Target, the bacterial 16S rRNA (guanine(966)-N(2))-methyltransferase RsmD: MKILGGRYKGLTIDTSKNILYRPTQTRIRKSIFDILAPFTYSSVLDLYSGSGILGFESASRGAESITFVDNNSASIKMLNRNKTKFDSPEFFVIRKKVFSYLKGLNDNYDLIFADPPYDKLDYSLLINMCIEKLSKNGKLIVEMSNNKFSFKDSIERKYGDTKIVICNQK
Binder, the starting nanobody: QVQLQESGGGLVQAGGSLRLSCAVSGITISGRMMYWYRQAPGKQRELVAIIHVLGLTKYADSAKGRFTISRDNTKNTVYLQMDNLKPEDTAVYYCNARSDGERYWGQGTQVTVSS

Predicted complex (target, then binder):
Amino acid sequence: MKILGGRYKGLTIDTSKNILYRPTQTRIRKSIFDILAPFTYSSVLDLYSGSGILGFESASRGAESITFVDNNSASIKMLNRNKTKFDSPEFFVIRKKVFSYLKGLNDNYDLIFADPPYDKLDYSLLINMCIEKLSKNGKLIVEMSNNKFSFKDSIERKYGDTKIVICNQK
Amino acid sequence: QVQLQESGGGLVQAGGSLRLSCAVSGITISGRMMYWYRQAPGKQRELVAIIHVLGLTKYADSAKGRFTISRDNTKNTVYLQMDNLKPEDTAVYYCNARSDGERYWGQGTQVTVSS
Repeated sequence: MKILGGRYKGLTIDTSKNILYRPTQTRIRKSIFDILAPFTYSSVLDLYSGSGILGFESASRGAESITFVDNNSASIKMLNRNKTKFDSPEFFVIRKKVFSYLKGLNDNYDLIFADPPYDKLDYSLLINMCIEKLSKNGKLIVEMSNNKFSFKDSIERKYGDTKIVICNQK
Repeated sequence: QVQLQESGGGLVQAGGSLRLSCAVSGITISGRMMYWYRQAPGKQRELVAIIHVLGLTKYADSAKGRFTISRDNTKNTVYLQMDNLKPEDTAVYYCNARSDGERYWGQGTQVTVSS
């Protein structure tokens, strides 16, 4: 997949065979970053990162630090390969369970992405934990199957079998 | 209120060592990214070192192999150990933290490396 905008527009991100994670579709990624425009997010957390396409797109658009969290070893290898294609910003690749990472976190992020690989995940718990870690005016974007899940005060955008849920800092 | 206070700067000969400290109050450093920056006269402030929430570290190319960032969560203090100092390392050194979308800076500590 290619970076859509910013300093690294056209750079190829390796999104190799997606056994556990699907890379965010180009159409959906374009829509996400149109919603985030103008891009003013400095610190980015990419949970269940997979190839890291959303975190790397954020890097191209001016984010100053990107933290990737994924528990899958194949994802960690792919993230480490892809980050070498960037001169900046600083990238942190963390092999850890997402809930464990969030429990130990006292820091805040301007932008949090989550694309969990399971339909059985407690999305309400995930969203509540992430909202607590948003900075002022921060945004959380959660990718999931287009299902009946809803979250109070969220915005949804639907793209066939996929939807995104957008939450702001409360 | 968030306060960061740097100390440990001074005059040192080339090849020498210094240990900078950054005492933090008003926020907890445990589980938080912490940064060291420096600014030489007439130059822009530049990143020197980062310590991530899980203890992972990153360094500017100019600092790799010579500088070590660390922290003591029980003292809420961040350190920068600087070894094999060079005249090019002469600058005011600042620690930095983010909280709630804001960046907080200390007043800085002067490091002067004589040849």

RsmD methylates a single guanine of the small-subunit ribosomal RNA in bacteria. Every structure and every ranking described here was computed; none of it was measured in a laboratory. Residues are numbered sequentially along each chain, so the nanobody positions need not match standard antibody numbering.

The modelled site on RsmD combined a nonpolar strand surface with a polar, acidic loop. Phe92 and Ile94 lay on the strands, with Tyr101 and Leu105 close by. The loop ran from Asn106 through Asp107, Asn108 and Tyr109 to Asp110, and Glu64 added another negative charge.

The nanobody met this site with its three variable loops, the CDRs. In CDR1, Ser30 and Gly31 made backbone hydrogen bonds to the target's Asn106, Gly31 also bonded to Asp107, and Arg32 formed a salt bridge with Asp107. Met33 lay against Phe92. In CDR2, Ile50, His52, Val53, Leu54 and Lys58 covered the nonpolar surface, and the side chain of His52 also hydrogen-bonded to Thr67. In CDR3, Arg98 paired with Asp110 and Arg103 with Glu64, while Asp100 sat beside Lys136. In each round, mutations were made to the best design so far, the incumbent.

## Round 1: His52Asn and Leu56Met

The first round combined His52Asn with Leu56Met, both in CDR2. The pair ranked worse than the starting design, which remained the incumbent. His52 had bonded to the target's Thr67 and rested against Phe92, Ile94 and Tyr101, whereas Leu56 had only grazed Val93 and Ile94. The model gave no reliable placement for the mutant, so its new contacts cannot be read. Asparagine is smaller than histidine and has no ring, which may have left the nonpolar surface less well covered, but the two mutations were not separated.

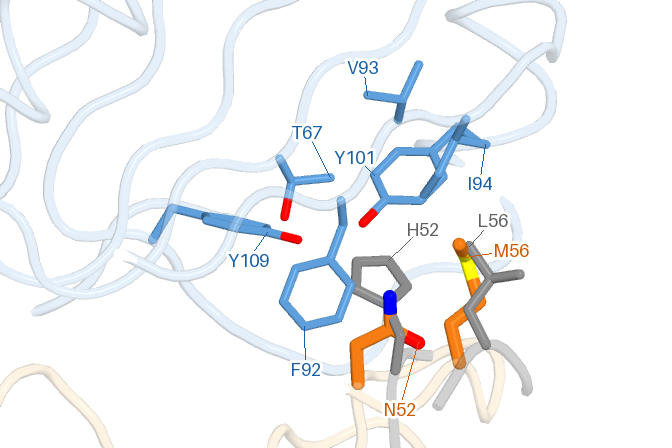
Close-up of His52Asn and Leu56Met, with the old side chains in gray, the new ones in orange and the target's residues, including Thr67, Phe92, Ile94 and Tyr101, in blue. Only one of the repeated predictions is pictured each time, with dashes for its possible hydrogen bonds; some don't hold up in repeat predictions, and the text doesn't count them.

## Round 2: Met33Phe

Met33Phe put an aromatic ring at the CDR1 position facing the target's Phe92. It was predicted to be harmful, and the starting design stayed in place. Met33 had touched Phe92 through its side chain and bonded to Asp107 through its backbone. The mutant's pose was too uncertain to show whether either contact survived, so the contacts offer no explanation for the lower rank.

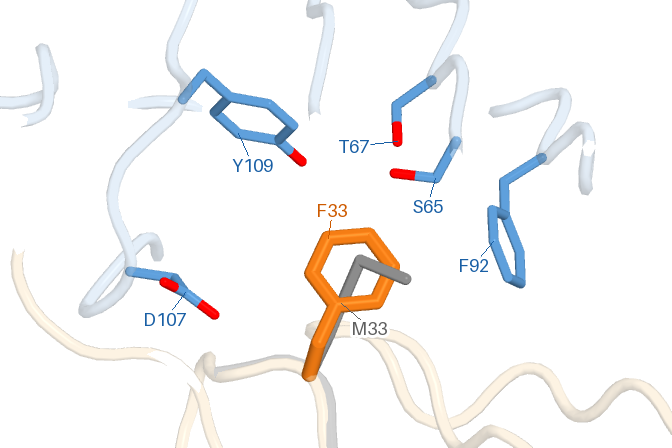
Close-up of Met33Phe beside the target's Ser65, Thr67, Phe92, Asp107 and Tyr109.

## Round 3: Gly31Ala and Leu54Val

Here Gly31Ala, in CDR1, was joined by Leu54Val, in CDR2. The double mutant ranked better than the starting design and became the incumbent, carrying Ala31 and Val54 forward. Ala31 kept the backbone hydrogen bond to the target's Asn106 and gave up the one to Asp107, but its methyl group now touched Asn106. Val54 held on to both of Leu54's partners, Ile94 and Tyr101, with a smaller side chain. Nearby, the side chain of Ser30 gained a hydrogen bond to Asn106. The extra contact around Asn106 may have contributed, although the round cannot say which mutation mattered more.

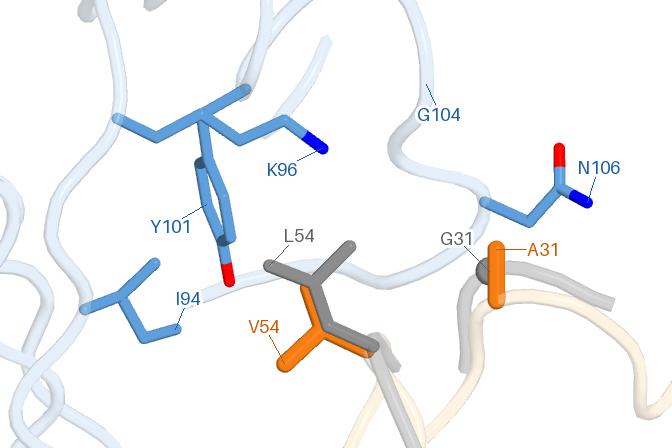
Close-up of Gly31Ala and Leu54Val, with the target's Ile94, Lys96, Tyr101, Gly104 and Asn106.

## Round 4: Ser30Gln

Ser30Gln lengthened a polar side chain in CDR1. The modelled interaction got stronger, and Gln30 joined the incumbent. Ser30 had bonded to the target's Asn106 through both backbone and side chain; Gln30 kept only the backbone bond. In partial exchange, the nanobody's Thr28 came to rest against Asn106. On paper this is a trade rather than a clear gain, so the contacts do not fully account for the improvement.

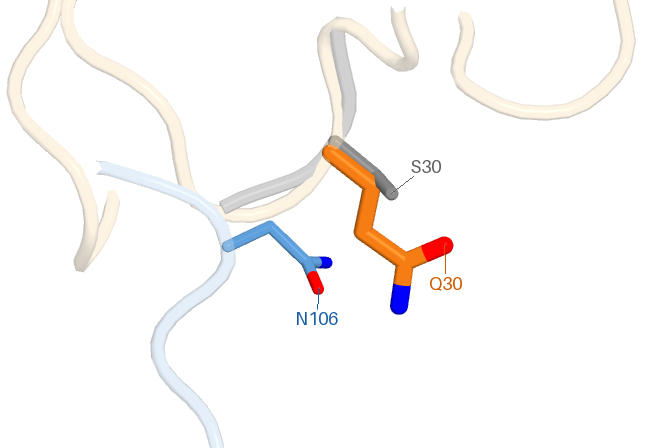
Close-up of Ser30Gln next to the target's Asn106.

## Round 5: Ala31Gly and Lys58Ala

This round paired Ala31Gly, which restored the original glycine, with Lys58Ala in CDR2. Together they scored below the incumbent, which was left unchanged. Gly31 regained its backbone bond to the target's Asp107 but lost the touch on Asn106. Lys58 had sat near Lys83, a like charge, yet replacing it with alanine brought no overall benefit, even though Ala58 still touched Glu90 and Phe92. Elsewhere, Thr28 lost Asn106, His52 lost Ile94, and Arg32 lost its salt bridge with Asp107. Losing that charge pairing may have been costly, but neither mutation can be blamed alone.

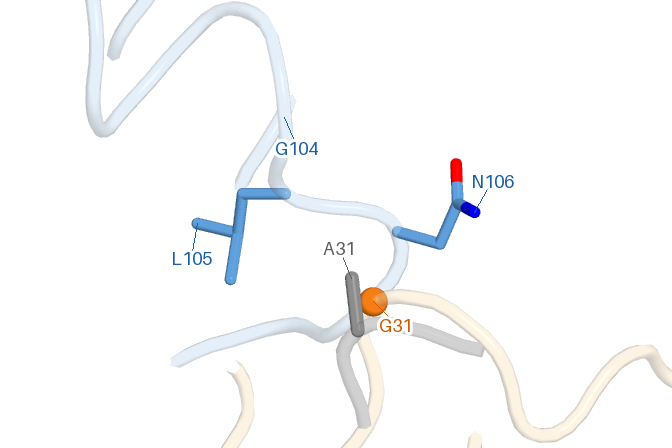
Close-up of Ala31Gly, with the target's Gly104, Leu105 and Asn106.

## Round 6: Ile29Val and Met33Phe

Met33Phe returned, this time with Ile29Val, also in CDR1. The pair was predicted to be harmless, ranking about level with the incumbent, and was not adopted. Position 29 had no steady contact with the target before or after the change. Phe33 kept Met33's contact with Phe92 and its backbone bond to Asp107, and added a contact with Tyr109. That extra aromatic neighbor brought no visible net gain in this setting.

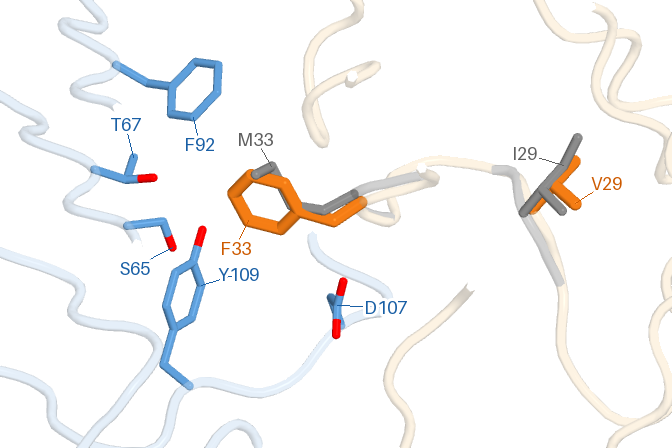
Close-up of Met33Phe and Ile29Val, with the target's Phe92, Asp107 and Tyr109 among the residues drawn.

## Round 7: Met33Phe

Met33Phe was next tried alone on the same incumbent. It ranked worse, so Met33 stayed. Phe33 again reached both Phe92 and Tyr109 on the target and kept the backbone bond to Asp107. At the same time, the nanobody's Val54 lost its contact with Ile94 and Asp100 lost its contact with Lys136. The larger ring may have gained its own contacts at the expense of others.

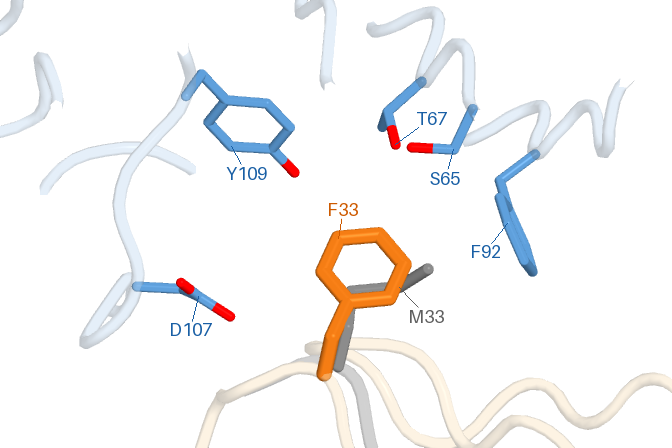
Close-up of Met33Phe alone, with the target's Ser65, Thr67, Phe92, Asp107 and Tyr109.

## Round 8: Val53Ile and Asp100Ser

Val53Ile enlarged a nonpolar side chain in CDR2, while Asp100Ser removed a negative charge from CDR3. The combination was predicted to be harmful and was set aside. Ile53 touched the same target residues as Val53 had, Tyr101 and Leu105. Ser100 kept the backbone hydrogen bond to Asn108 but lost both the side-chain bond to the backbone of Lys136 and the contact with that lysine. Losing a negative charge beside a positive one is a plausible cause, though Val53Ile was not tested separately.

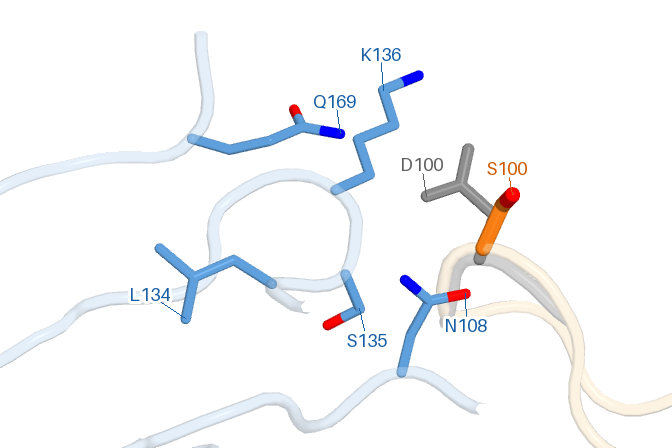
Close-up of Asp100Ser, with the target's Asn108, Leu134, Ser135, Lys136 and Gln169.

## Round 9: Val53Pro

Val53Pro exchanged one compact nonpolar residue for another, more rigid one. The mutant scored above the incumbent, and Pro53 was carried forward. Val53 had touched both Tyr101 and Leu105 on the target; Pro53 kept only Leu105. Since direct contact shrank, the benefit may have come from proline holding the loop more firmly, which the contacts themselves cannot confirm.

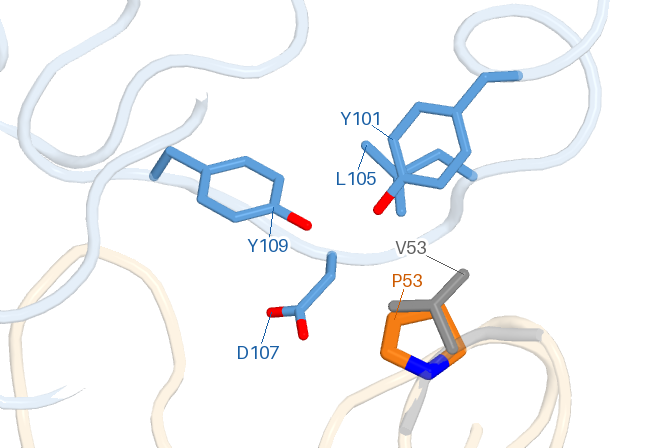
Close-up of Val53Pro near the target's Tyr101, Leu105, Asp107 and Tyr109.

## Round 10: Gln30Asp and Met33Phe

Two CDR1 mutations were combined: Gln30Asp and another Met33Phe. The pair ranked better, and Asp30 and Phe33 both entered the incumbent. Asp30 kept the backbone bond to the target's Asn106. Phe33 once more touched Phe92 and Tyr109 while keeping its backbone bond to Asp107. Around them, the nanobody's Ala31 touched Asn106, Leu56 reached Phe92 and Lys58 reached Glu90. This broader contact may explain the gain. Phenylalanine had not helped in earlier backgrounds, so its value appeared to depend on its surroundings, and the share due to Asp30 is unknown.

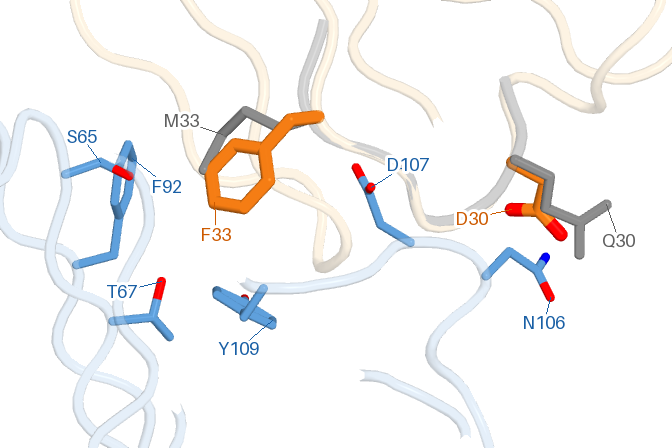
Close-up of Met33Phe and Gln30Asp, with the target's Phe92, Asn106, Asp107 and Tyr109 among the residues drawn.

## Round 11: Pro53Arg

Pro53Arg placed a long, positively charged side chain where proline had met the target's Leu105. It ranked far worse, and Pro53 was retained. No dependable pose emerged, so any new partner for the arginine is unknown. A bulky charge probably suited this nonpolar contact poorly.

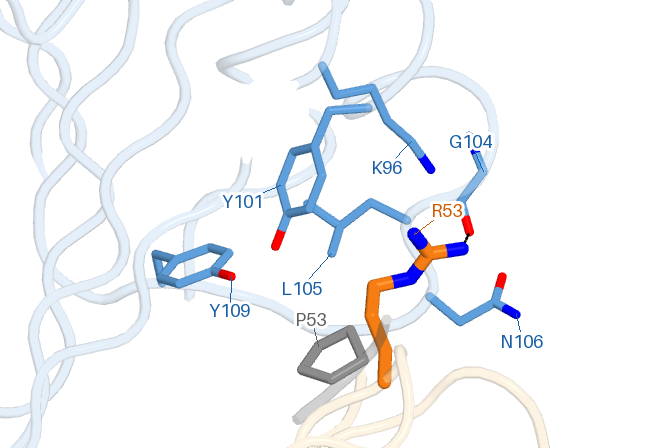
Close-up of Pro53Arg, with the target's Lys96, Tyr101, Gly104, Leu105, Asn106 and Tyr109.

## Round 12: Ala31Tyr and Pro53Ile

Ala31Tyr brought a large aromatic side chain into CDR1, and Pro53Ile returned a branched nonpolar one to CDR2. The double mutant fell far below the incumbent, which did not change. Ala31 had sat closely against the target's Asn106, with a backbone hydrogen bond to it, and Pro53 had touched Leu105. The mutant's position was unclear in the model. Tyrosine may simply have been too large for the space at position 31, but the effect of Pro53Ile cannot be subtracted.

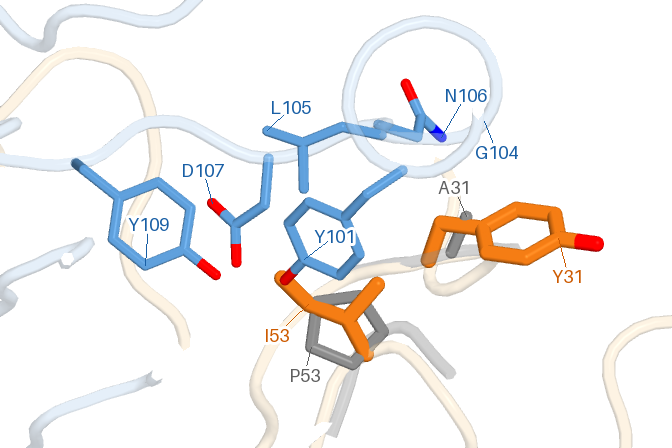
Close-up of Ala31Tyr and Pro53Ile, with the target's Tyr101, Leu105, Asn106 and Asp107 among the residues drawn.

## Round 13: Asp30Leu

Asp30Leu replaced a charged side chain with a nonpolar one. The modelled interaction got weaker, and Asp30 stayed. The backbone hydrogen bond to the target's Asn106 was the same before and after, so the listed contact does not explain the drop. A greasy side chain may be less at ease than a polar one in these polar surroundings.

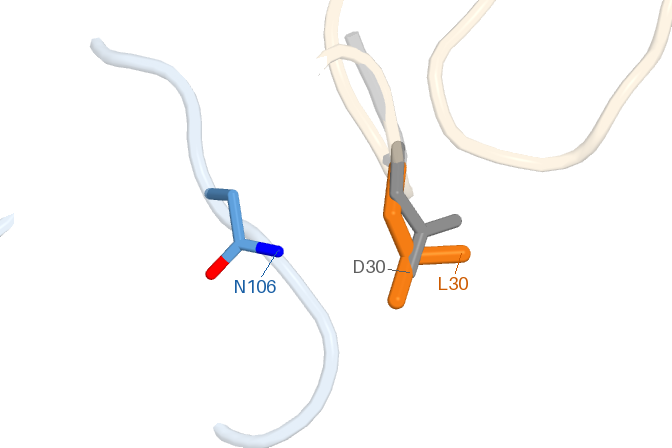
Close-up of Asp30Leu beside the target's Asn106.

## Round 14: Phe33Arg and Leu56Ile

Phe33Arg swapped an aromatic ring for a positive charge, alongside the subtler Leu56Ile. The result ranked far worse and was rejected. Arg33 made plenty of polar contacts on the target: hydrogen bonds to Ser43, Ser65 and the backbone of Asn108, and a salt bridge with Asp107. However, contact with Phe92 and Tyr109 disappeared, and the nanobody's Arg32 lost its own salt bridge with Asp107. Ile56 also lost Leu56's hold on Phe92. The new arginine may have displaced an existing charge pairing rather than adding one, while giving up aromatic contact.

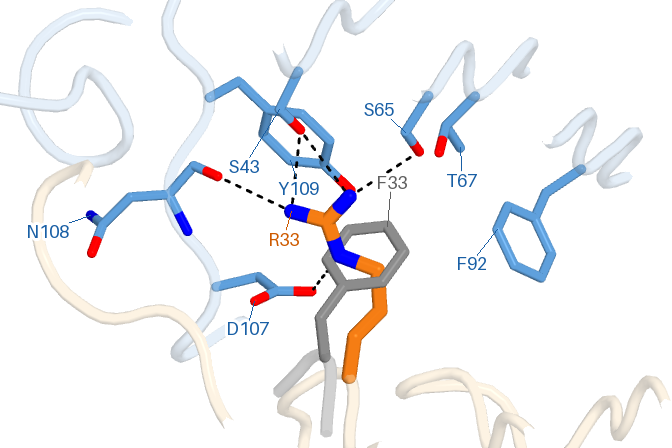
Close-up of Phe33Arg, with the target's Ser43, Ser65, Phe92, Asp107, Asn108 and Tyr109 among the residues drawn.

## Round 15: Phe33Arg and Asp100Ser

Phe33Arg was tried again, now with Asp100Ser in CDR3. This pair, too, was predicted to be strongly harmful, and the incumbent held. Phe33 had touched Phe92 and Tyr109 on the target, and Asp100 had held Lys136. With no trustworthy pose for the mutant, the fate of those contacts is unknown. Losing the aromatic ring and the negative charge together is a reasonable suspicion, not a demonstrated cause.

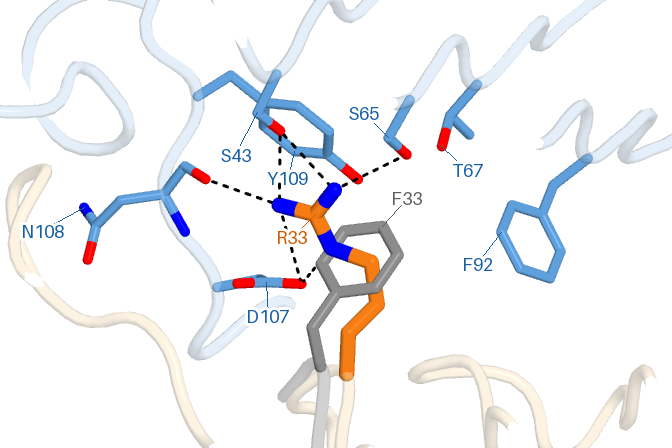
Close-up of Phe33Arg, here from the pairing with Asp100Ser, with the target's Phe92, Asp107, Asn108 and Tyr109 among the residues drawn.

## Round 16: His52Glu

His52Glu put a negative charge at the center of CDR2. It ranked far worse, leaving His52 in place. The histidine had bonded to the target's Thr67 and rested against Phe92, Ile94 and Tyr101. No clear pose replaced that arrangement. A charged side chain without a ring was probably a poor match for so nonpolar a surface.

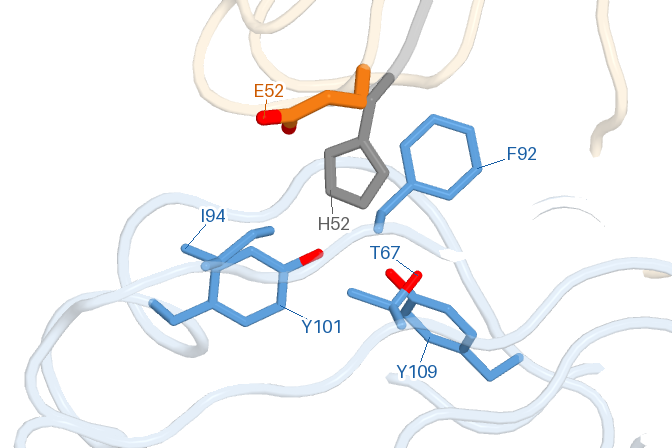
Close-up of His52Glu, with the target's Thr67, Phe92, Ile94, Tyr101 and Tyr109.

## What this surface asks of a binder

The best design overall was the incumbent from round 10, which differs from the starting nanobody by Ser30Asp, Gly31Ala, Met33Phe, Val53Pro and Leu54Val. It ranked far better than the start, and its modelled interface was a confident one.

Best design: QVQLQESGGGLVQAGGSLRLSCAVSGITIDARFMYWYRQAPGKQRELVAIIHPVGLTKYADSAKGRFTISRDNTKNTVYLQMDNLKPEDTAVYYCNARSDGERYWGQGTQVTVSS

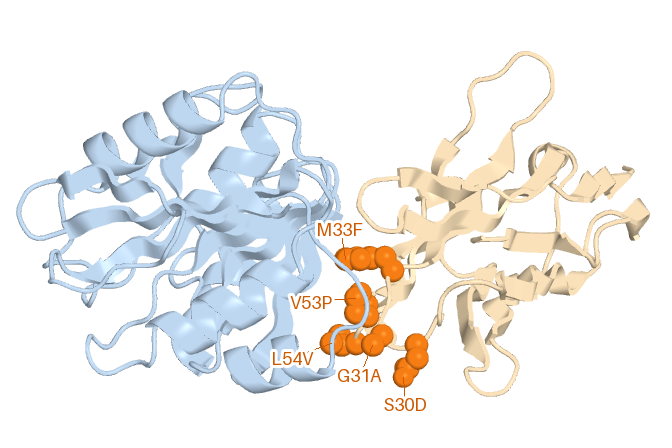
The whole complex, with the target in pale blue, the nanobody in pale orange and the side chains that differ from the starting design as orange spheres.

The predictions favor a binder that treats the two halves of this site differently. Against Phe92, Ile94 and Tyr101, they favor His52, which pairs a ring with a hydrogen bond to Thr67; both replacements tried there ranked worse, although asparagine was tested only alongside another change. At position 53 they favor compact, rigid proline near Leu105. Arginine there was strongly unfavorable, and isoleucine never appeared in a successful combination.

Around Asn106, they favor a polar side chain at position 30 and a small one at position 31. Alanine looks better than glycine or tyrosine at 31, but every test of that position included a second mutation. Position 33 calls for a nonpolar side chain facing Phe92. Phenylalanine succeeded only together with Asp30, after Pro53 was in place, and arginine failed badly in both of its pairings.

Opposite charges frame the site: Arg32 with Asp107, Arg98 with Asp110, Arg103 with Glu64, and Asp100 beside Lys136. The three arginines were never mutated, so their importance is inferred from their contacts. Both designs lacking Asp100 ranked worse, each with another change present. Lys58 also seems worth keeping despite its nearness to Lys83, though it was never tested alone. What the predictions disfavor most clearly is a new charge set against the nonpolar surface, even one that finds polar partners nearby.